# Side chains at the interface between a minibinder and TuaG

The binder covers a surface of strands, loops and one helix on TuaG, a teichuronic acid biosynthesis glycosyltransferase from Bacillaceae. This surface offers aromatic and aliphatic side chains for packing, along with exposed backbone for hydrogen bonding.

Target sequence: MGPKVSIIIPFYNCAFVDQAIKSALNQTYENVEVIVVDDGSTSHTAKIESFKDKIVYIRKENGGTATAINTGLFTATGEYIAWLSSDDYFVPEKISKQLNFMKQRHIDASFTNFDYINKDNQVLIPWCCKRFSNLEEVYNAYLTYNAINGCTILIKKKIFDEIGIFSPDFRYTHDYEMWFRMLVNGYEIHYYDEALTKFRSHEKSGTSRYQNEMREEMKTIEFHYRPLLQKYISKSQSNPSQD

Starting minibinder, 67 residues: GMTRQEALNVAEFHLQHGGMPFVDALKKIAERYAEEGDRFELDDEWKERFELTDDEYNEVQEFIERA

Co-folded model of the target and the binder:
Amino acid sequence: MGPKVSIIIPFYNCAFVDQAIKSALNQTYENVEVIVVDDGSTSHTAKIESFKDKIVYIRKENGGTATAINTGLFTATGEYIAWLSSDDYFVPEKISKQLNFMKQRHIDASFTNFDYINKDNQVLIPWCCKRFSNLEEVYNAYLTYNAINGCTILIKKKIFDEIGIFSPDFRYTHDYEMWFRMLVNGYEIHYYDEALTKFRSHEKSGTSRYQNEMREEMKTIEFHYRPLLQKYISKSQSNPSQD
Amino acid sequence: GMTRQEALNVAEFHLQHGGMPFVDALKKIAERYAEEGDRFELDDEWKERFELTDDEYNEVQEFIERA
Repeated sequence: MGPKVSIIIPFYNCAFVDQAIKSALNQTYENVEVIVVDDGSTSHTAKIESFKDKIVYIRKENGGTATAINTGLFTATGEYIAWLSSDDYFVPEKISKQLNFMKQRHIDASFTNFDYINKDNQVLIPWCCKRFSNLEEVYNAYLTYNAINGCTILIKKKIFDEIGIFSPDFRYTHDYEMWFRMLVNGYEIHYYDEALTKFRSHEKSGTSRYQNEMREEMKTIEFHYRPLLQKYISKSQSNPSQD
Repeated sequence: GMTRQEALNVAEFHLQHGGMPFVDALKKIAERYAEEGDRFELDDEWKERFELTDDEYNEVQEFIERA
């Protein structure tokens, strides 16, 4: 039997949570644990009832997505962690393909490409991530833009024991901060050239307050991490295959 | 086709969660419109909302006009 994979689904008032849960339960990879962390939802909770015998369900007071993910991490028993937003879904072969890629190459963390879909599951835009040939391209891209999509990550749980959990201080950008933190601490995140996640385009607040807060978070993260990442890249280019 | 609100949602998501340079994400949106026989309208609201530089705005506008 292959290693256990824990799929963590943070949930807050999402009408699509049943599709997310179904896609996680219906993976062709068998050794999967599905954990739904309800961040204090007041609607759509009935959609979870038919799955309760097949999932780990945890309800907590609302604290934001990072707190729900962290609750899932504390609960997870799998060797590997995947994160699935409740408004998205995985293709059936996501875990099997991505885990095989990682095992064949002895990789501890990877990300993939993805498609955007609408509320009716129609593809709006396929293959929305830059395609990377190697790790150096991923690192160099991160100096100029957010290259790693958190919703496509498959990662060994032990990494969180070593570098810590998601920071709730980053309301909109906690994944961006985590991937930076991994990279500057020498935890490689490899691109797997498959589109294995369907991201749902749905109504988001476009208010200037939301965008301003997100932009300030990104500026804080980038100011701190980009100089550190540049130093790491410079050292790695001097000795790329050591260890 | 992709509605204006859907395009805004895709752009906002891409800005936050990335995957490619933002100008390239806007070009992908424009390509999708063109595939449907429509024209992506990159107006001043988009420029202001996403804080596009003049160079970025003009680059995407030129791409749209060639489609």

The binder's first helix reaches from target Tyr116, Leu124 and Ile125 across to target Tyr210, Gln211 and Met214. The loop after it meets target residues 128–130 and 145–146, and the second helix rests against target Ile125.

All structures here are predictions, and every binding outcome is computed from them rather than measured. Each mutant is built on and compared with the running best, initially the starting design. Changes always refer to binder residues.

## 1. Leu15→Phe/Met20→Ile

Leu15, in the first helix, grazes target Met214, Arg215 and Met218, while loop residue Met20 lies against target Cys128 and Cys129. Predicted binding is reduced. Phe15 finds no steady partner, and Ile20 shifts to target Cys129 and Lys130. A branched side chain may fit this loop less well than flexible methionine, but either change could be responsible.

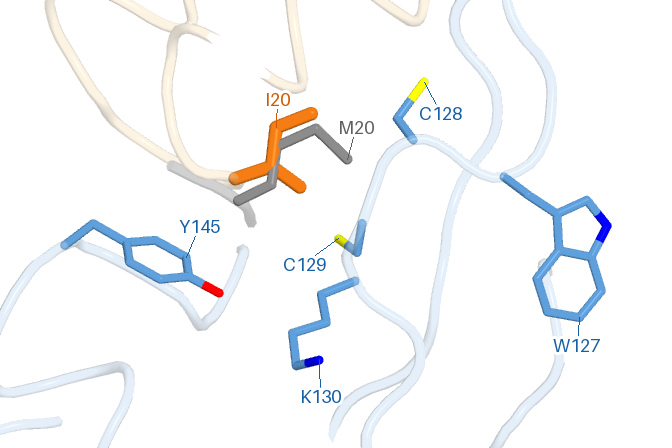
Met20→Ile beside target Cys128, Cys129 and Lys130, with the old side chain gray, the new one orange and target residues blue. Each close-up shows one of several predicted models, with close polar atoms joined by dashes; only those that persist from model to model count as bonds in the text.

## 2. Ile29→Arg/Glu51→Ala

Ile29, in the second helix, lightly touches target Ile125, and loop residue Glu51 forms a salt bridge with target Arg215. Predicted affinity falls sharply. The binder cannot be placed reliably, so there are no new contacts to interpret. A charge at position 29 might disrupt hydrophobic packing, though this pair does not isolate it.

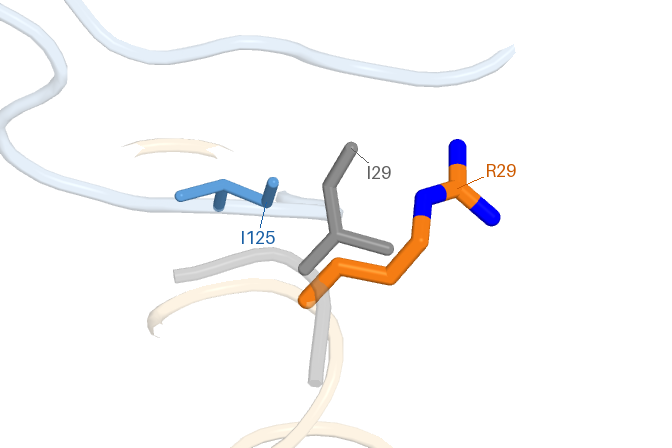
Ile29→Arg near target Ile125, with the mutant overlaid on the earlier pose.

## 3. Asp24→Tyr

Asp24 sits in the second helix without a lasting target contact. This mutant is predicted to bind much more weakly. Tyr24 has no partner either. Elsewhere, binder Met2 leaves target Ile125, and binder Gln16 loses its hydrogen bond to target Tyr210, but these differences do not explain so large a fall.

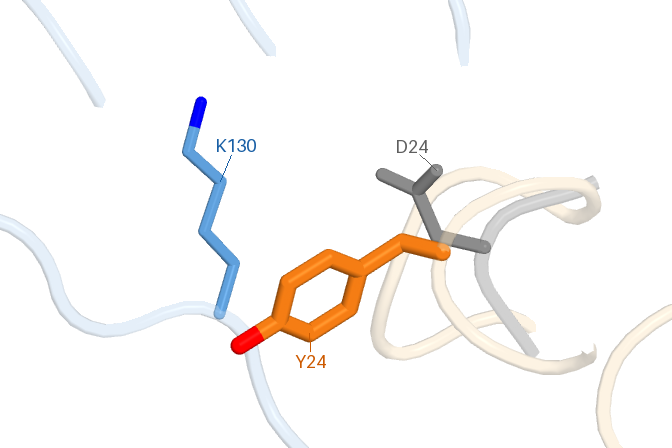
Asp24→Tyr near target Lys130.

## 4. Met20→Gln

Met20, which rests on target Cys128 and Cys129, now changes alone. Predicted binding is greatly reduced. Gln20 holds no steady contact, and neighboring Gly19 loses its backbone hydrogen bonds to target Lys130 and Asn146. Glutamine is close to methionine in size but polar, which suggests that methionine's packing helps hold the loop in place.

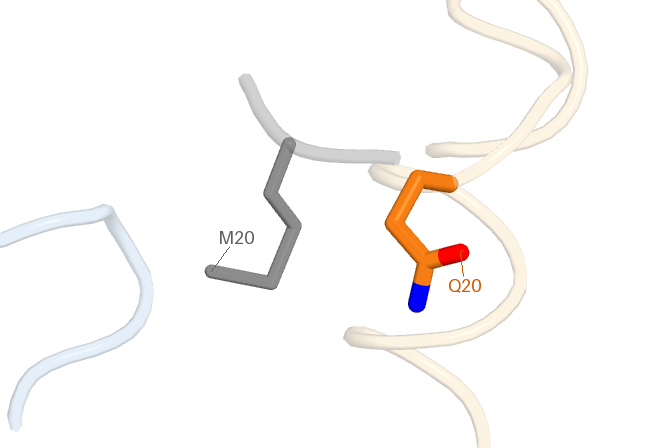
Met20→Gln, with the old binder overlaid on the new pose.

## 5. Gln16→Ile/Gly18→Tyr/Arg49→Thr

Gln16, in the first helix, hydrogen-bonds to target Asn146, Tyr172 and Tyr210 and leans on Met214. Loop residue Gly18 skims target Phe114, Asn146 and Asn149, and third-helix Arg49 skims target Gly206, Gln211 and Arg215. Predicted affinity falls.

Ile16 packs against target Gln211, Met214 and Met218. Tyr18 meets target Asn146, Ile148 and Asn149 and hydrogen-bonds to Asp175, while Thr49 has no steady partner. The added packing may not repay the loss of glutamine's hydrogen bonds.

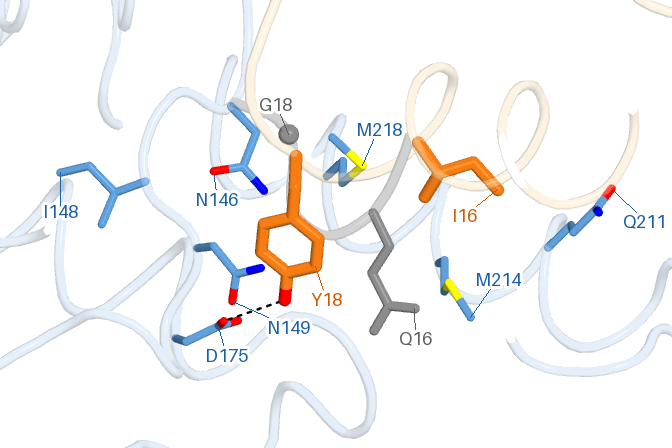
Gln16→Ile/Gly18→Tyr among target Asn146, Asn149, Asp175, Gln211 and Met214.

## 6. Met20→Arg

A long, charged residue replaces the methionine lying on target Cys128 and Cys129. Predicted binding is essentially unchanged, so Met20 stays. Arg20 hydrogen-bonds to the backbone of target Trp127, Cys128 and Cys129, while binder Lys28 and Gln16 lose bonds to target Trp127 and Tyr210, respectively. Unlike glutamine, arginine seems able to hold the same target loop through different chemistry.

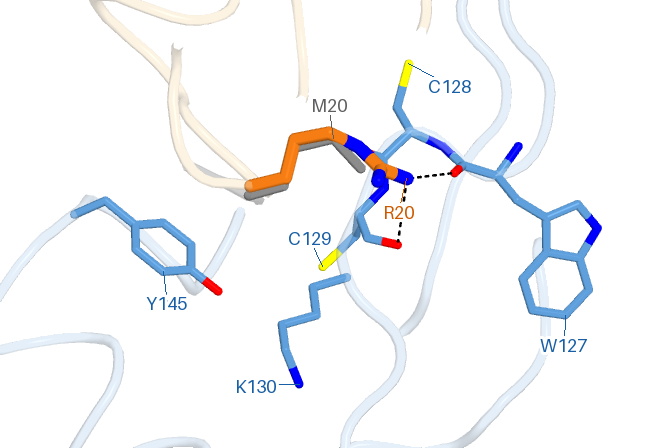
Met20→Arg alongside target Trp127, Cys128 and Cys129.

## 7. Glu12→Asn

From the first helix, Glu12 hydrogen-bonds to target Gln211. Predicted affinity stays about level, and the change is not kept. Asn12 makes the same bond, suggesting that a negative charge is unnecessary here. The bond from binder Gln16 to target Tyr210 disappears again, so its loss does not by itself signal weaker predicted binding.

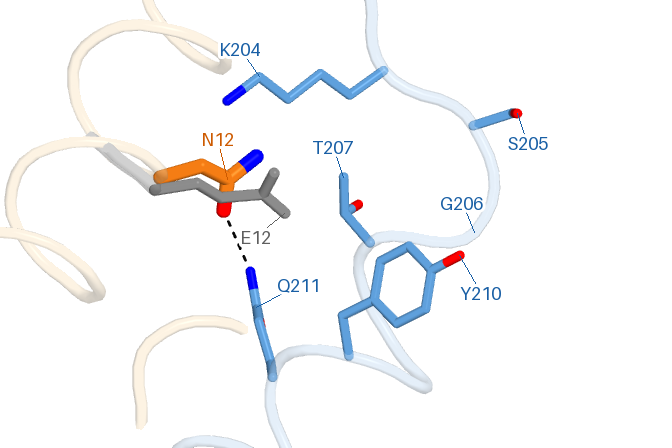
Glu12→Asn near target Lys204, Tyr210 and Gln211.

## 8. Glu12→Gln/Gly18→Tyr/Met20→Lys

Glu12 bonds to target Gln211, Gly18 brushes target Phe114, Asn146 and Asn149, and Met20 covers target Cys128 and Cys129. The result is a large fall in predicted affinity.

The binder shifts, with Tyr18 against target residues 145–147, Gln12 only grazing target Gln211 and Lys20 only grazing target Thr144. Binder Gly19 loses its backbone bonds to the target. Changing the residues on either side of this glycine probably displaces the loop, though their shares cannot be separated.

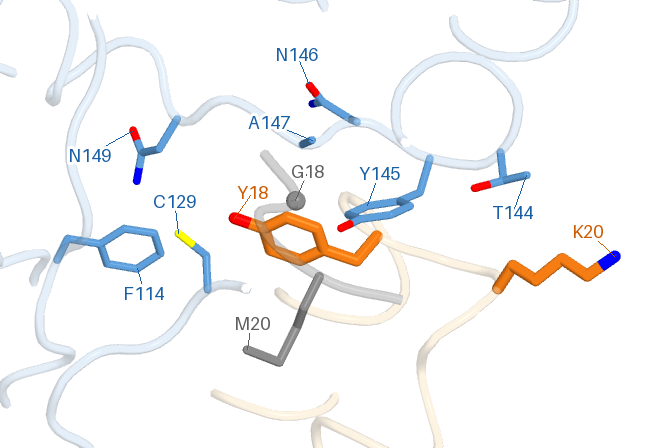
Gly18→Tyr/Met20→Lys near target Thr144, Tyr145, Asn146 and Ala147.

## 9. Glu6→Leu/Asn9→Lys/Phe50→Asp

In the first helix, Glu6 rests on target Leu124 and Asn9 bonds to the backbone of target His202. Phe50, in the third helix, just reaches target Arg215. The mutant is predicted to bind more weakly. Lys9 keeps the bond, but Leu6 makes only glancing contacts and Asp50 no steady ones. Looser packing at position 6 could contribute, as could the loss of an aromatic ring that may support the binder's fold.

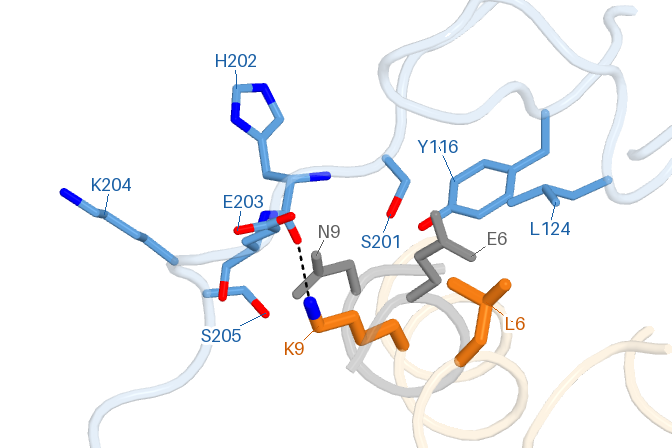
Glu6→Leu/Asn9→Lys near target Tyr116, Leu124 and His202.

## 10. Arg49→Gly

Arg49 makes faint contact with target Gly206, Gln211 and Arg215. Predicted binding is about the same, and the starting design remains the running best. Gly49 has no steady partner, while binder Asp24 gains a salt bridge to target Lys130. The arginine side chain appears to contribute little.

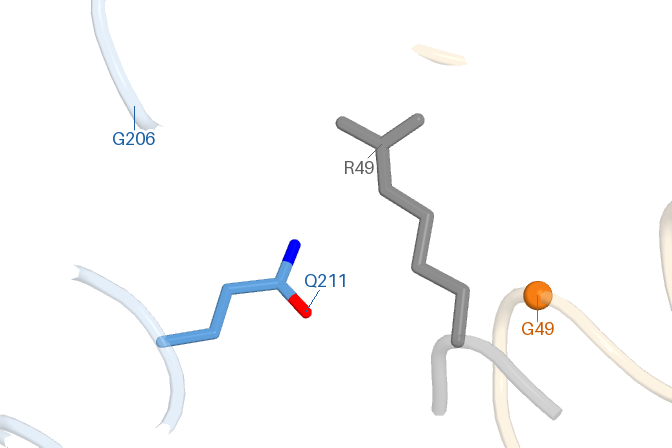
Arg49→Gly near target Gly206 and Gln211.

## 11. Glu51→Leu

Glu51 pairs its negative charge with target Arg215. Predicted binding is improved, and this mutant becomes the running best. Leu51 packs against that same arginine. Exposed salt bridges often yield little because the charges must give up contact with water, so this one may have been worth less than it looked.

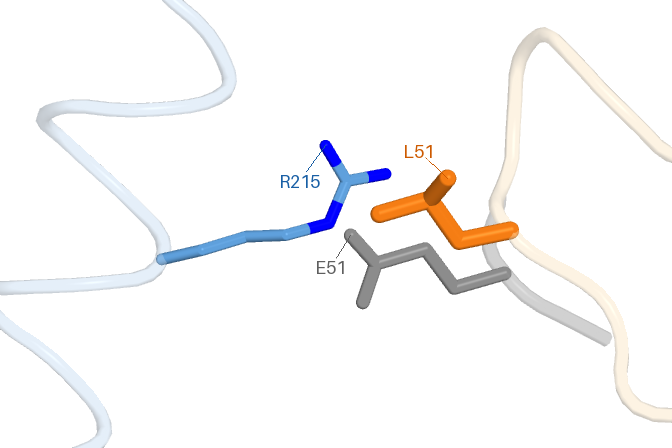
Glu51→Leu beside target Arg215.

## 12. Ile29→Ser

Ile29 has only marginal contact with target Ile125. Predicted affinity falls steeply. Ser29 still grazes that residue, but contacts rearrange elsewhere: some form, while binder His14 loses a hydrogen bond to target Tyr116 and binder Met20 leaves target Cys129. As with the arginine in mutant 2, a plausible reading is that a hydrophobic residue here helps position the binder's helices.

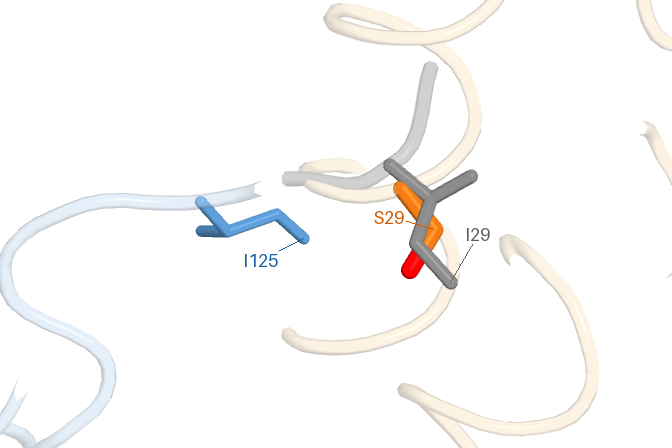
Ile29→Ser beside target Ile125.

## 13. Met2→Trp

Near the binder's N-terminus, Met2 lies across target Leu124 and Ile125. Predicted binding is reduced. Trp2 retains only Leu124, and binder Leu15 gains contact with target Gln211. The large, rigid ring may fit this patch less comfortably than an aliphatic chain.

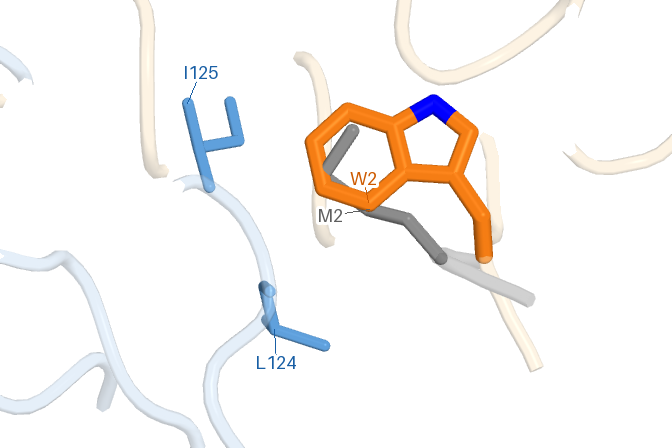
Met2→Trp beside target Leu124 and Ile125.

## 14. Met2→Ile/Leu51→Asp

Met2 covers target Leu124 and Ile125, and Leu51 leans on target Arg215. Predicted affinity rises, and both changes enter the running best.

Ile2 packs against target Leu124, Asp51 scarcely reaches target Arg215, and binder Leu15 meets target Gln211. These contacts do not explain the gain, and neither change can be credited alone. They do suggest that close packing at position 51 is optional.

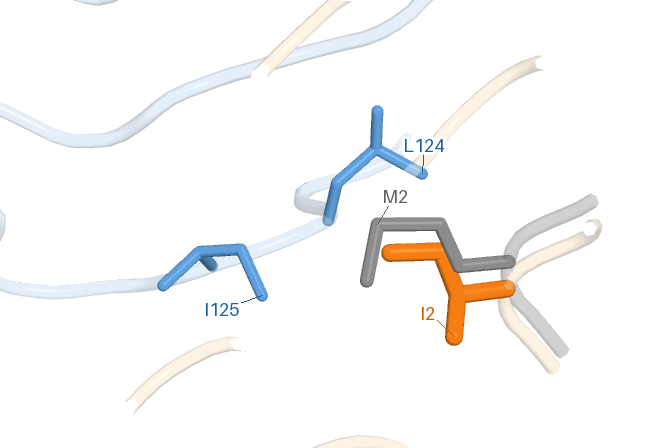
Met2→Ile beside target Leu124 and Ile125.

## 15. Phe13→Ala/Ala25→Leu/Ala67→Gln

In the running best, first-helix Phe13 presses against target Phe199, Ser201, His202 and Lys204. Neither second-helix Ala25 nor C-terminal Ala67 has a steady target contact. The mutant is predicted to bind more tightly, and all three changes are carried forward.

Ala13 only brushes the target, Leu25 packs against target Tyr116, and Gln67 remains free. Binder Met20 gains a backbone bond to target Cys128, binder Ile29 settles onto target Ile125, and binder Arg49 bonds through its backbone to target Arg215. Binder Gly19 lets go of target Lys130 but keeps Asn146. Moving bulk from one helix to the other may seat the binder better, although no change is tested alone.

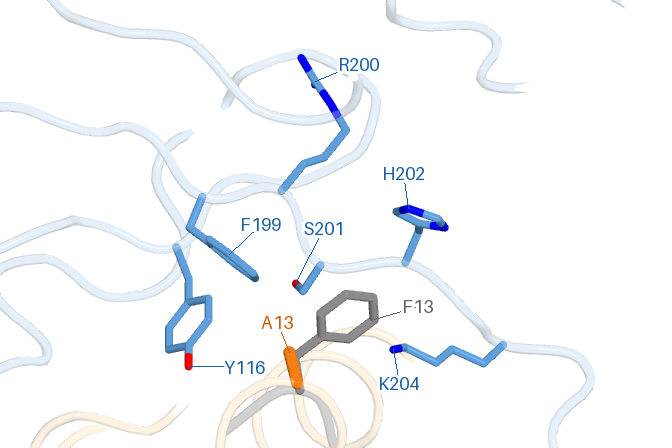
Phe13→Ala among target Tyr116, Phe199, Ser201, His202 and Lys204.

## 16. Met20→Asp/Pro21→Leu

Met20 now combines its backbone bond to target Cys128 with packing against Cys128 and Cys129, and adjacent Pro21 sits on target Tyr145. Predicted affinity falls. Asp20 merely grazes Tyr145, while Leu21 contacts target Lys130 and Tyr145. Binder Gln16 loses its bonds to target Tyr172 and Tyr210. A short acid probably cannot replace methionine's packing or arginine's hydrogen-bond donors, and removing proline may also loosen the loop.

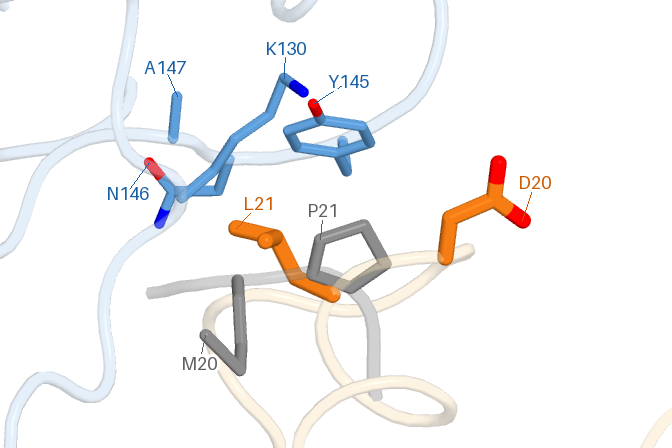
Met20→Asp/Pro21→Leu near target Lys130 and Tyr145, with the old binder overlaid on the new pose.

## 17. Gly19→Thr/Met20→Ile/Pro21→Trp

Gly19 bonds backbone to backbone with target Asn146, Met20 holds target Cys128 and Cys129, and Pro21 rests on target Tyr145. Predicted binding is severely reduced.

Thr19 loses steady contact, Ile20 moves to target Thr144, and Trp21 spreads over target residues 128–130 and Tyr145. Glycine permits backbone angles that threonine disfavors, and proline restricts motion, so the combined changes likely reshape the loop.

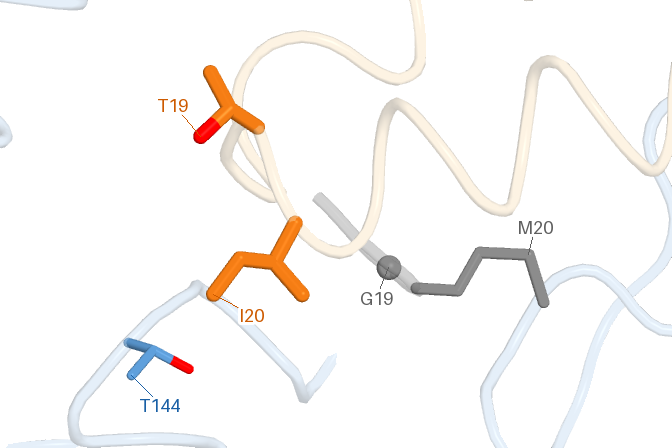
Gly19→Thr/Met20→Ile near target Thr144, with the old binder overlaid on the new pose.

## 18. Asn9→Asp

Asn9 lies along target Ser201, His202 and Glu203 and hydrogen-bonds to the Glu203 backbone. Predicted binding is effectively unchanged, and Asn9 stays. Asp9 reproduces these contacts, suggesting that shape and hydrogen bonding matter more here than charge.

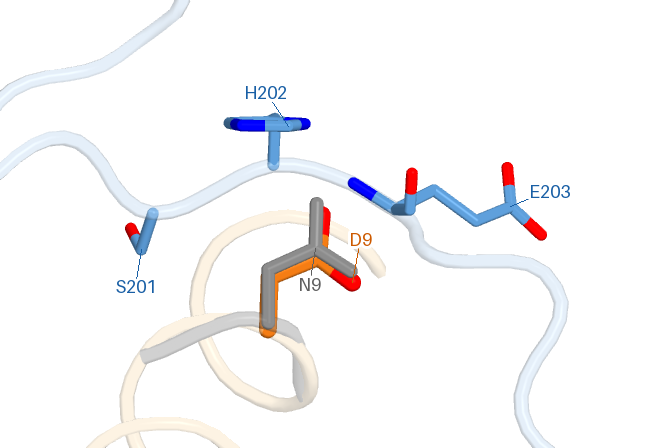
Asn9→Asp beside target Ser201, His202 and Glu203.

## The overall best and what TuaG favors

Mutant 15 is the overall best, with a confidently modelled interface, and it is predicted to bind far more tightly than the start. It carries Met2→Ile/Phe13→Ala/Ala25→Leu/Glu51→Asp/Ala67→Gln.

Final sequence: GITRQEALNVAEAHLQHGGMPFVDLLKKIAERYAEEGDRFELDDEWKERFDLTDDEYNEVQEFIERQ

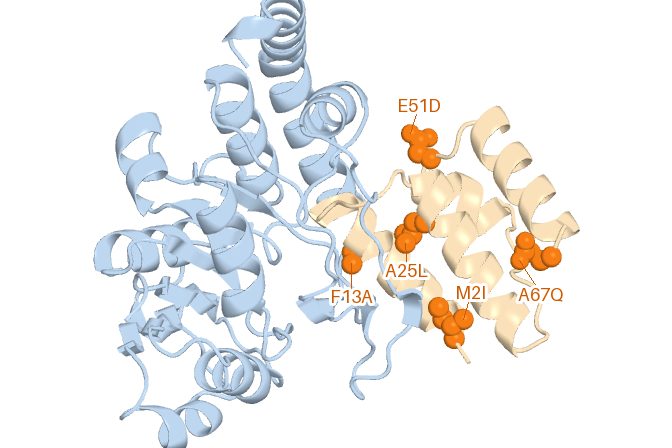
The final complex, with the target pale blue, the binder pale orange and side chains that differ from the start as orange spheres.

The predictions favor a binder loop that keeps Gly19 bonded to the backbone of target Asn146, Met20 on target Cys128 and Cys129, and Pro21 on target Tyr145. Every mutant seen to lose that Asn146 bond shows a large fall in predicted affinity. Position 20 suits a long side chain that stays engaged with the target loop: arginine is tolerated, whereas glutamine is not.

Over target Tyr116, Leu124 and Ile125, the favored design places aliphatic Ile2, Val10, Leu25 and Ile29, supported by hydrogen bonds from binder His14, Lys28 and Arg32. Leu25 and the small Ala13 are supported only as part of a joint change. Along the first helix, polar residues at 9, 12 and 16 bond to the target around Glu203, Gln211 and Tyr172, with charge apparently optional at 9 and 12. Neither the binder's Arg49 side chain nor a salt bridge from position 51 appears necessary.

The predictions argue against tryptophan at binder position 2, tyrosine at 24, polar residues at 29, and combinations that replace the loop glycines with bulky side chains. Positions 24 and 29 also show that a residue with little target contact is not necessarily free to change.